# A nanobody against a MIP18 family-like protein

The starting design was a nanobody modelled against a helical face of a MIP18 family-like domain-containing protein from a candidate-phyla bacterium. Binding effects, like the structures behind them, were computed and never measured. Numbering runs sequentially along each chain and follows no antibody scheme.

Target sequence: MRTEEEVIEILQMIIDPEVAMDIWTLGLVRKINIIDEKNICFVITYTSQMCPAGPAIQEAIRNEMLNIGFEHATIEVTFDPPWTMPEALKTMMGL

Starting nanobody: EVQLVESGGGVVQPGGSLRLSCVASRIISSLTGGAWYRQTPGNQRDWLATITGRGRLFYADSVKGRFTVSRDNAKNTVYLQMNSLRPEDTALYYCRDTSSGYWGQGTLVTVSS

Predicted structure:
């Protein structure tokens, strides 16, 4: 059964093209729920509600989860609370 | 822009070995990894192996124990060592740079007696 750490390392390879940064470091992934060996669910957000890269990001998450052995990867998108830049990322950018 | 060049493909007998290389036109970032896929005519690309930015390795069941993915960040290169090759491994092999999402043009591996 896959661990949350393994899933996070895969998520760190998925880039939001609007920001040129991985979706984990950006704080777009709010919840990871590994239900069983075949089923995983995510709650994600975007940097804005009008994110044109949203469908591509969701497709990338699903494909990567299928690669590592999941059969179903479901994704819920929420903007409540709204996205804010993570403190670790602010520090990296000198903000 | 990033371009990927695969090399090392060729014709080998069953049981043989090949080492594929994937060279990127610019340095792959330290937070990203690489992945290998293969494709036969009329089929989707099949994922084979991934190396993450932290160096964690993932393999498809079909190649686990026979294939090894690795990288050399100083050379901006990802490798696929393929051992114990079988006729069903015959395919066009692609690498993918996960940081840019680009694909290489592919290198052909043919396994036949």
């Amino acid at each position: 059964m896959r661990t949350e750490e393994e899933v996070i390392e895969i998520l760190q390879m998925i880039i939001d093209p609007e920001v040129a940064m991985d979706i984990w470091t950006l704080g777009l992934v709010r919840k990871i729920n590994i239900i069983d060996e075949k089923n995983i669910c995510f709650v994600i957000t975007y940097t804005s509600q009008m994110c044109p890269a949203g469908p591509a990001i969701q497709e990338a998450i699903r494909n990567e989860m299928l690669n590592i052995g999941f059969e179903h990867a479901t994704i819920e998108v929420t903007f409540d609370p709204p996205w804010t830049m993570p403190e670790a990322l602010k520090t990296m950018m000198g903000l | 822009e990033v371009q990927l060049v695969e090399s090392g493909g060729g014709v080998v007998q069953p049981g043989g070995s090949l080492r594929l290389s994937c060279v990127a036109s610019r340095i792959i970032s330290s937070l990203t990894g690489g992945a290998w896929y293969r494709q036969t005519p009329g089929n989707q690309r099949d994922w084979l192996a991934t190396i993450t930015g932290r160096g964690r390795l993932f393999y498809a069941d079909s190649v686990k124990g026979r294939f090894t993915v690795s990288r050399d960040n100083a050379k901006n290169t990802v490798y696929l060592q393929m051992n114990s090759l079988r006729p069903e491994d015959t395919a066009l092999y692609y690498c993918r740079d996960t940081s840019s999402g680009y694909w290489g043009q592919g290198t052909l591996v043919t396994v036949s007696s």

CDR2 lay along an acidic stretch of the target. Its R56 formed salt bridges with target E5 and E9 and rested on E6, while T52 hydrogen-bonded to E9 and R54 leaned on the same glutamate. Nanobody F58 sat against target R2, E6, I10 and I68. The target's M13 was met by T50 and T52 from CDR2 and by T98 from CDR3. Nanobody R96 paired with target E64, and framework residues Y37 and W47 met target N67, the tyrosine through a hydrogen bond.

## The rim of CDR2 and the CDR3 loop

Trial 1 combined R54->K with T98->S, and the pair was predicted to be helpful. The lysine lay against target E9 as the arginine had, keeping a positive charge beside an acidic surface. The serine, a methyl group smaller than threonine, still met target M13. These unchanged contacts did not explain the gain. Both changes were carried forward.

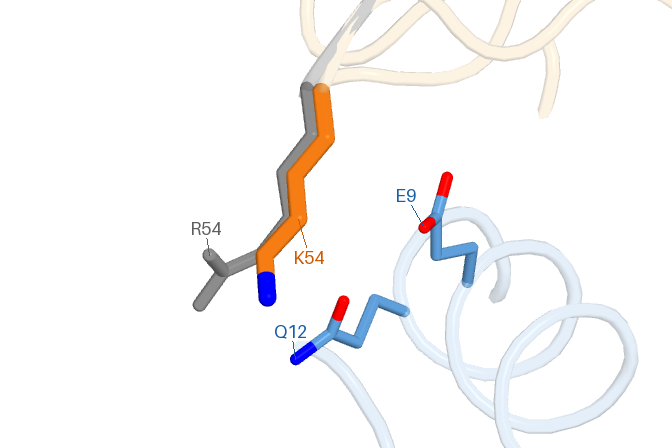
R54->K near target E9 and Q12, with the old side chain in gray, the new one in orange and target residues in blue. The close-ups each come from a single predicted structure, whose polar contacts are dashed; the text follows the consensus of the predictions, so the two can differ.

Trial 2 made L31->I and K54->R, with a predicted effect that was neutral. Neither leucine nor isoleucine at CDR1 position 31 had a lasting contact with the target, and the restored arginine again rested on target E9. Either long, basic side chain seemed acceptable at 54. The best design so far kept L31 and K54.

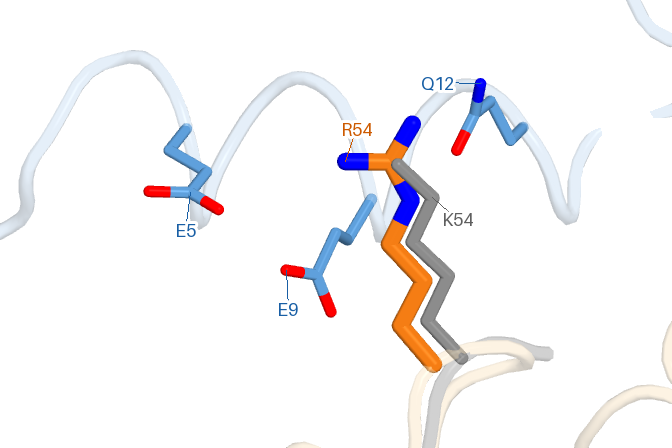
K54->R beside target E5, E9 and Q12.

In trial 3, L31->S and S99->T together were predicted to be helpful. Serine 99 in CDR3 had only grazed target M13 and I15, whereas threonine settled against I14 and I15 and hydrogen-bonded to the I15 backbone. Threonine plausibly suits this loop because it offers both a methyl group for the isoleucines and a hydroxyl for the exposed main chain. The new S31 also brushed target Q12 and M13, so the credit could not be divided. This became the best design so far, and in it nanobody S98 lay against target E64.

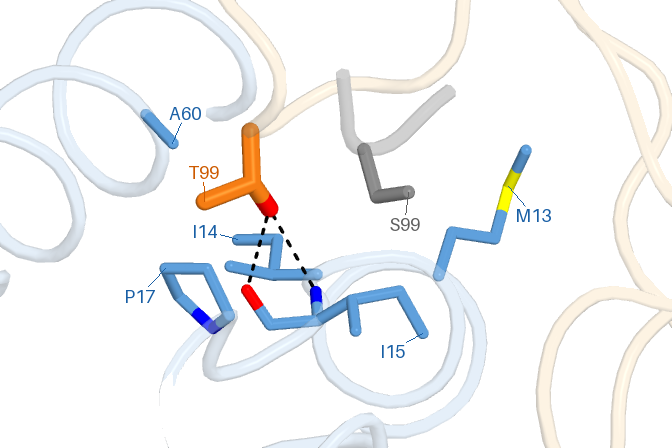
S99->T among target M13, I14, I15, P17 and A60.

## Around target M13 and I15

T50->F and T99->N, tested in trial 4, were predicted to be very harmful. The nanobody adopted a different pose, in which F50 lay on target N67 and I68 instead of M13. Asparagine 99 retained none of the threonine's hold on target I14 and I15. An aromatic ring may have been too large for the space beside M13, though the change in CDR3 could also have contributed.

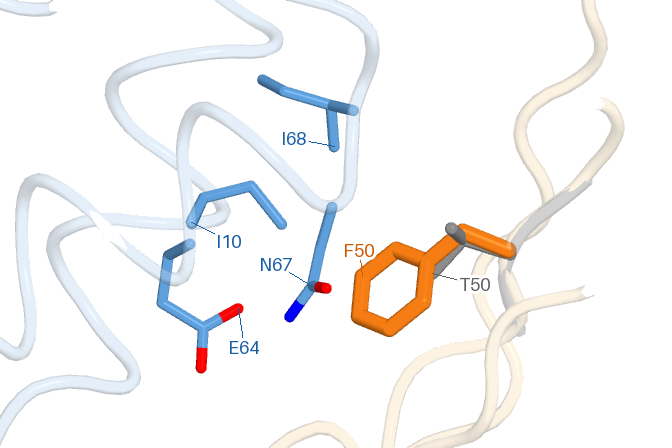
T50->F with target I10, E64, N67 and I68, the earlier binder overlaid on the variant's pose.

Trial 5 introduced S30->F and S98->L, and the prediction was strongly harmful. Before the changes, S30 in CDR1 had skimmed target D22 and S98 had rested on target E64. The variant could not be placed reliably, so there were no new contacts to interpret. Both changes put a larger, greasy group where a small hydroxyl-bearing one had neighboured an acid, which may have been a poor match in size and polarity.

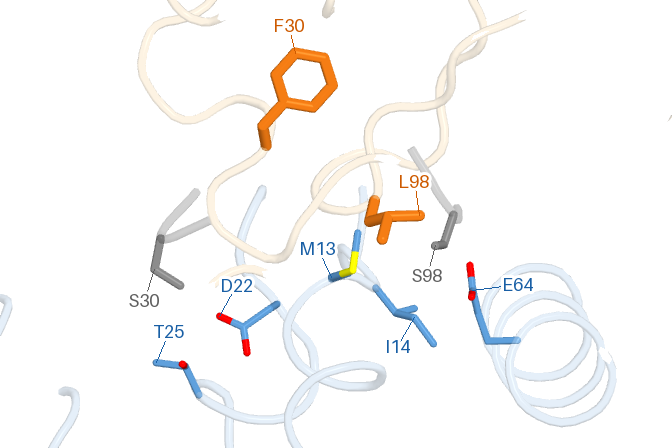
S98->L and S30->F overlaid on the earlier design's pose, with target M13, I14, D22, T25 and E64.

Trial 6 paired S98->T with T99->N and was predicted to be harmless, though no improvement. Threonine 98 met target I15 instead of E64, while N99 lay against I14 and A60. The hydrogen bond to the I15 backbone disappeared, as did the one from nanobody Y37 to target N67. CDR3 could apparently rearrange its small polar residues at little net cost. Since N99 was tolerated here, F50 became the likelier cause of the loss in trial 4. The design kept S98 and T99.

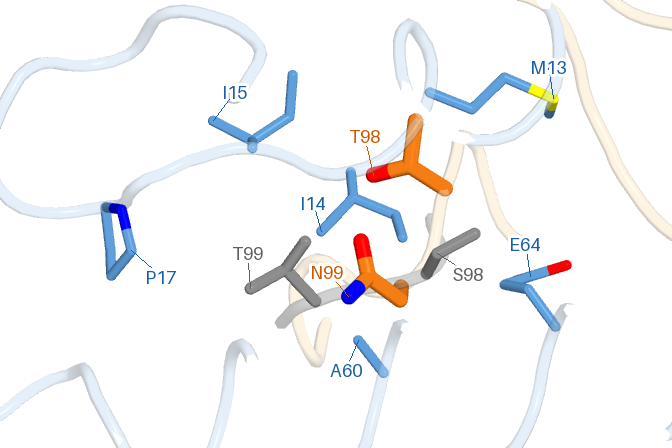
T99->N and S98->T near target M13, I14, I15, A60 and E64.

## CDR2 and the acidic helix

For trial 7, the changes were S29->A and R56->G, a combination predicted to be severely harmful. Alanine 29 gave up only the serine's faint contact with target I15 and A20. Glycine 56, with no side chain, lost the salt bridges to target E5 and E9 and the packing against E6, leaving just a slight touch on E9. The loss of this charge pairing was the more likely cause.

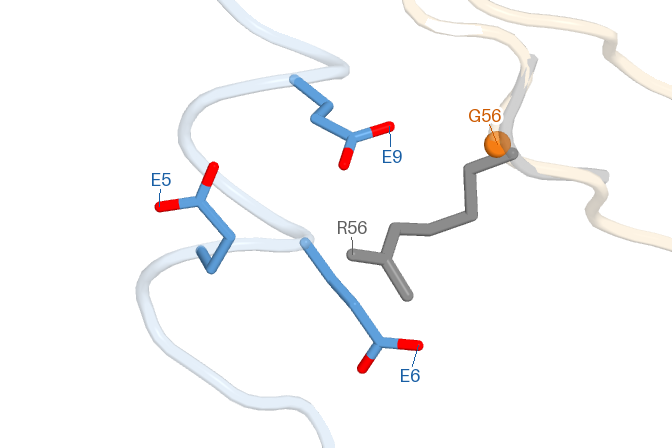
R56->G facing target E5, E6 and E9.

Trial 8 brought together K54->G and T99->K, which were predicted to be harmful. Glycine 54 scarcely reached target E9, where the lysine had packed. Lysine 99 only grazed target I15, without the threonine's backbone hydrogen bond or its contact with I14. One change removed a positive charge from an acidic neighbourhood and the other put one beside hydrophobic side chains, so either could have been costly.

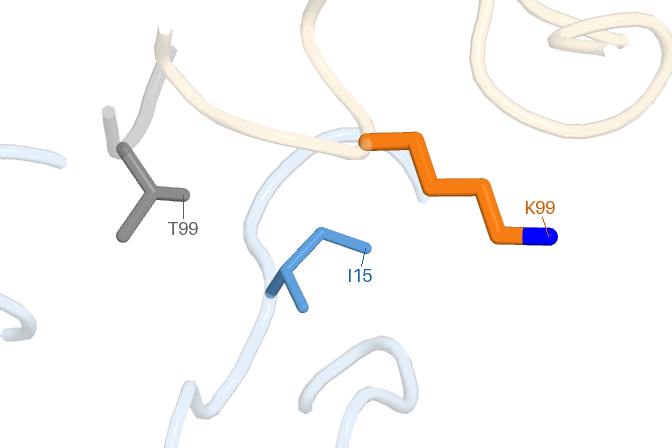
T99->K near target I15, the earlier binder overlaid on the variant's pose.

With T52->L and R56->I, trial 9 was predicted to be very harmful. Neither hydrocarbon side chain could supply the hydrogen bond or salt bridges that the old residues had made with target E9 and E5. The nanobody was modelled elsewhere, with L52 on target V43 and I56 on target K31 and V43. New contacts in a relocated pose like this say little about fit at the original site.

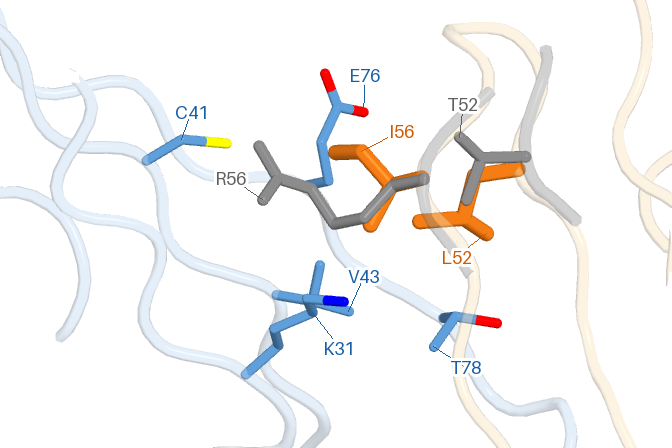
R56->I and T52->L with target K31, C41, V43, E76 and T78, the earlier binder overlaid on the variant's pose.

Trial 10 tried T52->W and K54->I. The pair was predicted to be highly harmful, and no dependable binding arrangement emerged. Threonine 52 had fitted against target E9 and M13 while hydrogen-bonding to the glutamate, a role that bulky tryptophan would probably struggle to fill. Isoleucine 54 also removed the positive charge that had rested on E9.

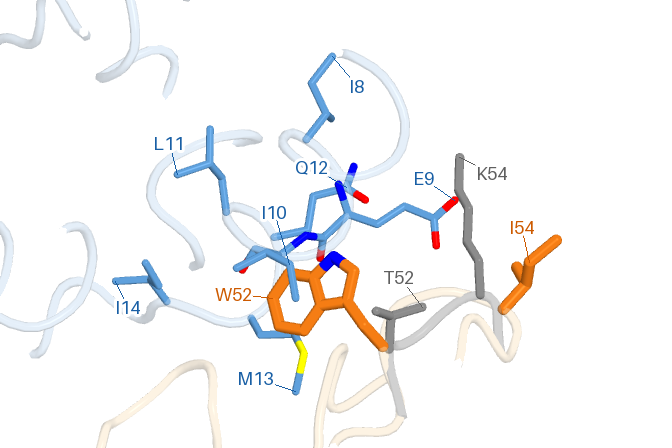
T52->W and K54->I overlaid on the earlier design's pose, along target residues I8 to I14.

In trial 11, R56->M and F58->W were likewise predicted to do great harm. The pose changed, taking M56 to target K31, N33, C41 and V43, and W58 to target R30 and P81. Methionine has much of arginine's reach but no charge to pair with target E5 and E9. The larger ring may also have fitted poorly where F58 had nestled against target R2, E6, I10 and I68.

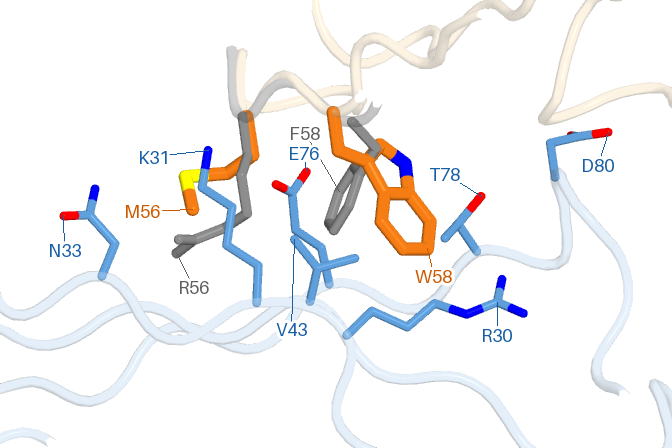
R56->M and F58->W with target R30, K31, N33, V43 and D80, the earlier binder overlaid on the variant's pose.

## CDR1 and the neighbouring CDR2 residues

Trial 12 changed CDR1 alone, through S29->G and S31->H, and was predicted to be harmless. Serine 29 had lightly touched target I15 and A20, and serine 31 had done the same with Q12 and M13. Neither replacement kept a steady contact, which suggested that these glancing interactions contributed little. With nothing gained, both serines stayed.

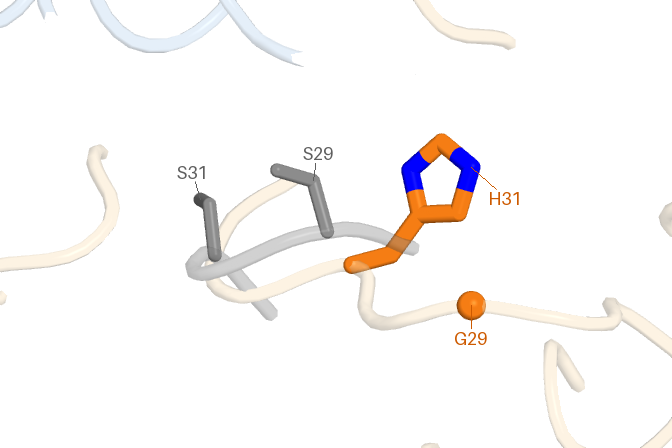
S29->G and S31->H, the earlier binder overlaid on the variant's pose, with no target residue near enough to draw.

The changes in trial 13, T50->R and F58->W, were predicted to be severely harmful. No trustworthy pose was found to replace the one in which T50 met target M13 and F58 covered the patch around I10 and I68. Although the target face is acidic, position 50 faced a methionine, and a long charged side chain may have had no room there. Tryptophan 58 again came with another change, leaving its own effect uncertain.

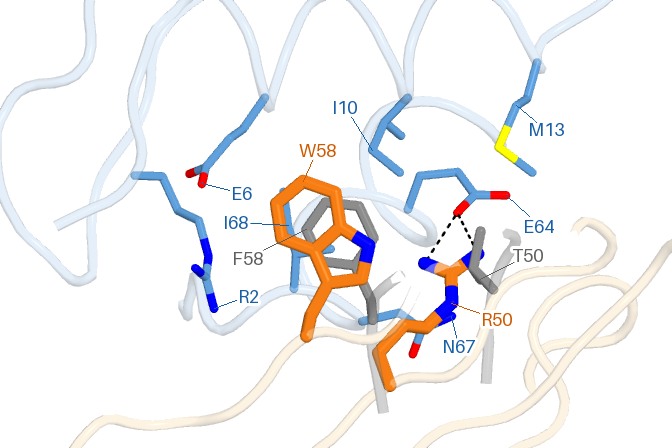
F58->W and T50->R among target R2, E6, I10, M13, E64 and I68.

Trial 14 combined G33->R with K54->R and was predicted to be strongly harmful. Glycine 33 had just touched target M13, but the arginine found no steady partner. The nanobody slid, so that R54 lay on M13 instead of E9, T50 left M13, and T52 lost its hold on E9. Framework contacts formed instead: A35 packed against target N67, and Y37 and W47 hydrogen-bonded to the backbone of L66 and N67, respectively. Because R54 had been tolerated in trial 2, added bulk or charge at 33 was the likelier cause.

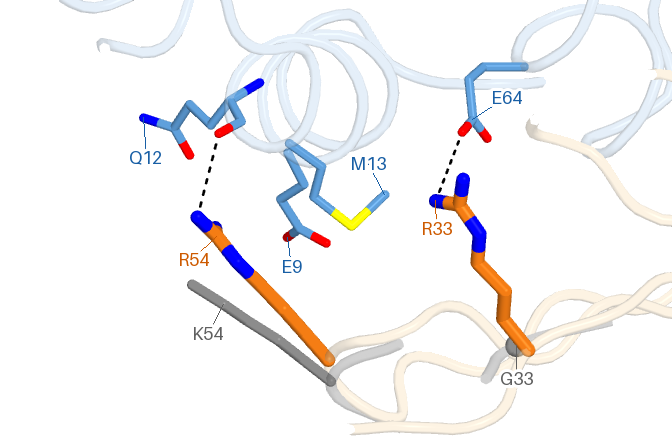
K54->R and G33->R with target E9, Q12, M13 and E64, the earlier binder overlaid on the variant's pose.

A very harmful effect was predicted for T50->K and T52->N in trial 15. The model gave no reliable placement for the variant. Both threonines had lain against target M13, and T52 had also hydrogen-bonded to E9. Asparagine can make hydrogen bonds too, but with a different geometry and without a methyl group for packing, while lysine would bring length and charge to a nonpolar contact.

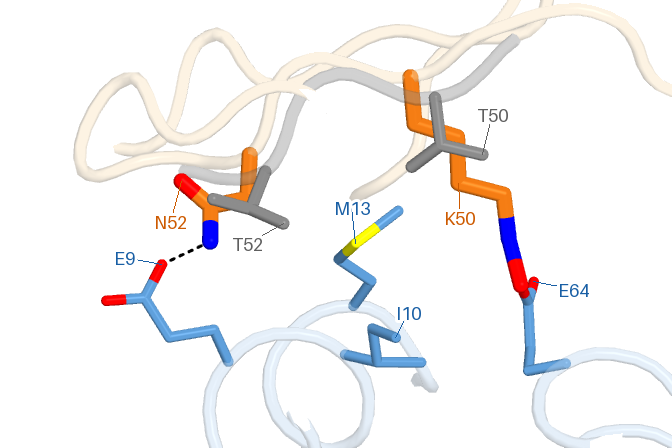
T52->N and T50->K near target E9, I10, M13 and E64.

## The surface between target M13 and E64

Trial 16 made R56->N and S98->Y, which were predicted to be highly harmful. Asparagine 56 still packed on target E9 and hydrogen-bonded to it, but the salt bridges and the reach to E5 and E6 were gone. Tyrosine 98 touched target M13 as well as the serine's partner, E64. A neutral hydrogen bond may have been a poor substitute for charge pairing, and the ring may have crowded CDR3.

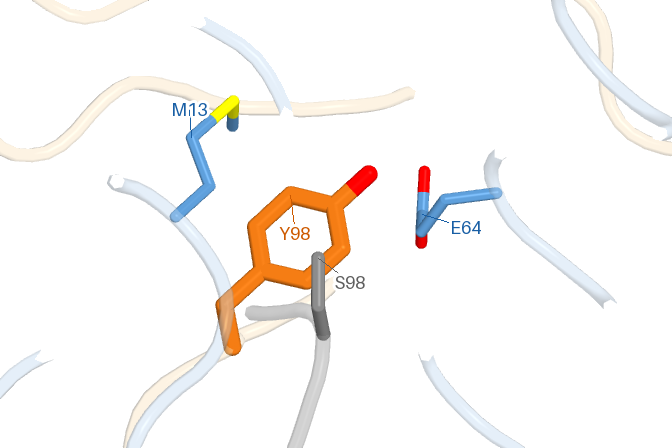
S98->Y by target M13 and E64, the earlier binder overlaid on the variant's pose.

G33->L and S98->M followed in trial 17 and were predicted to be harmful. Leucine 33 lost the glycine's light touch on target M13. Methionine 98 spanned target M13 and E64, and nanobody T32 gained a contact with target I15. The added packing did not account for the decline, which may have reflected strain from fitting larger residues at either position.

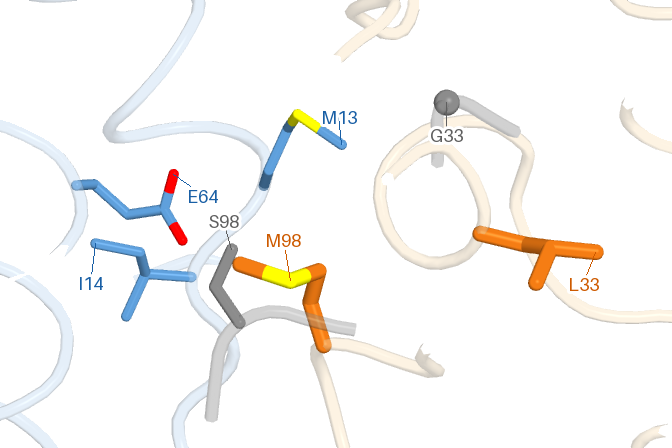
S98->M and G33->L near target M13, I14 and E64.

In trial 18, G34->N and T50->I were predicted to be very harmful. Asparagine 34 grazed target M13 much as glycine had, and I50 kept M13 while also reaching I10. Elsewhere, however, nanobody Y37 lost its hydrogen bond to target N67 and T99 stopped packing on target I15. Even modest extra volume here may have disturbed how the rest of the nanobody was seated.

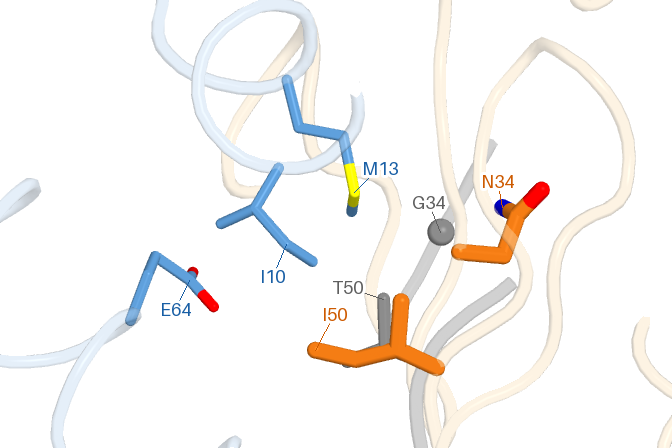
T50->I and G34->N beside target I10, M13 and E64.

Trial 19 joined G33->P to S98->E, and the predicted effect was severely harmful. Proline 33 had no lasting target contact, and its ring would restrict a backbone that glycine had left flexible. Glutamate 98 packed on target M13 but placed its negative charge close to E64, where the neutral serine had rested. Repulsion between the acids was a plausible contributor, although the proline's share could not be separated.

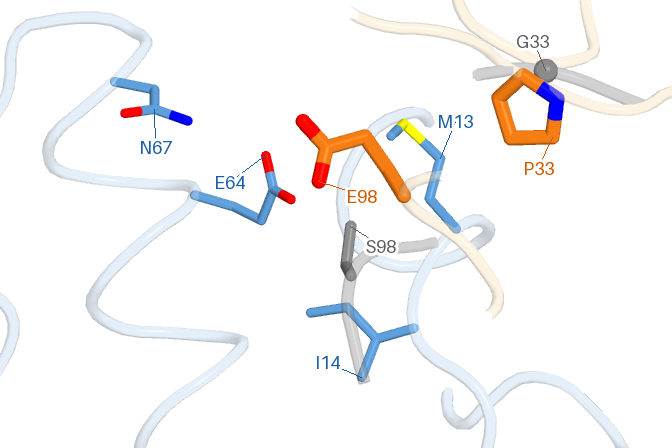
S98->E and G33->P with target M13, I14, E64 and N67.

## The resulting interface

The best design overall came from trial 3 and carried L31->S, R54->K, T98->S and S99->T. It was predicted to bind better than the starting nanobody, and its interface was modelled with confidence.

Final nanobody: EVQLVESGGGVVQPGGSLRLSCVASRIISSSTGGAWYRQTPGNQRDWLATITGKGRLFYADSVKGRFTVSRDNAKNTVYLQMNSLRPEDTALYYCRDSTSGYWGQGTLVTVSS

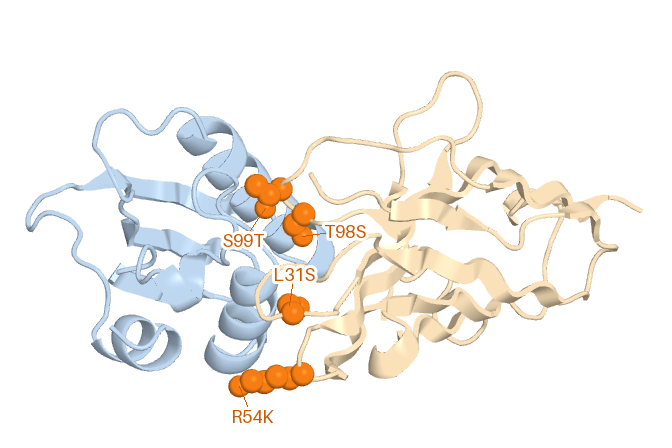
The whole final complex, with the target in pale blue, the nanobody in pale orange and the side chains that differ from the start as orange spheres.

Because the changes came in pairs, the lessons rest mostly on recurring patterns. Against the target's acidic helix, the predictions favor a basic, polar CDR2: arginine at nanobody position 56 to pair with E5 and E9, threonine at 52 to hydrogen-bond to E9, and lysine or arginine at 54. They favor keeping F58 on the patch around target I10 and I68, with framework Y37 and W47 against target N67.

Around target M13 and E64, the predictions favor small residues: threonine at nanobody position 50, glycines at 33 and 34, and serine or threonine at 98. At 99, threonine gave both packing and a backbone hydrogen bond on the target's I14 and I15 loop, though asparagine was tolerated alongside T98. Nanobody positions 29 and 31 appeared more forgiving. The changes to avoid are those that remove the charge at 56, add bulk at 33, 50, 52 or 98, or place an acid beside target E64, even when the new side chain touches more of the target.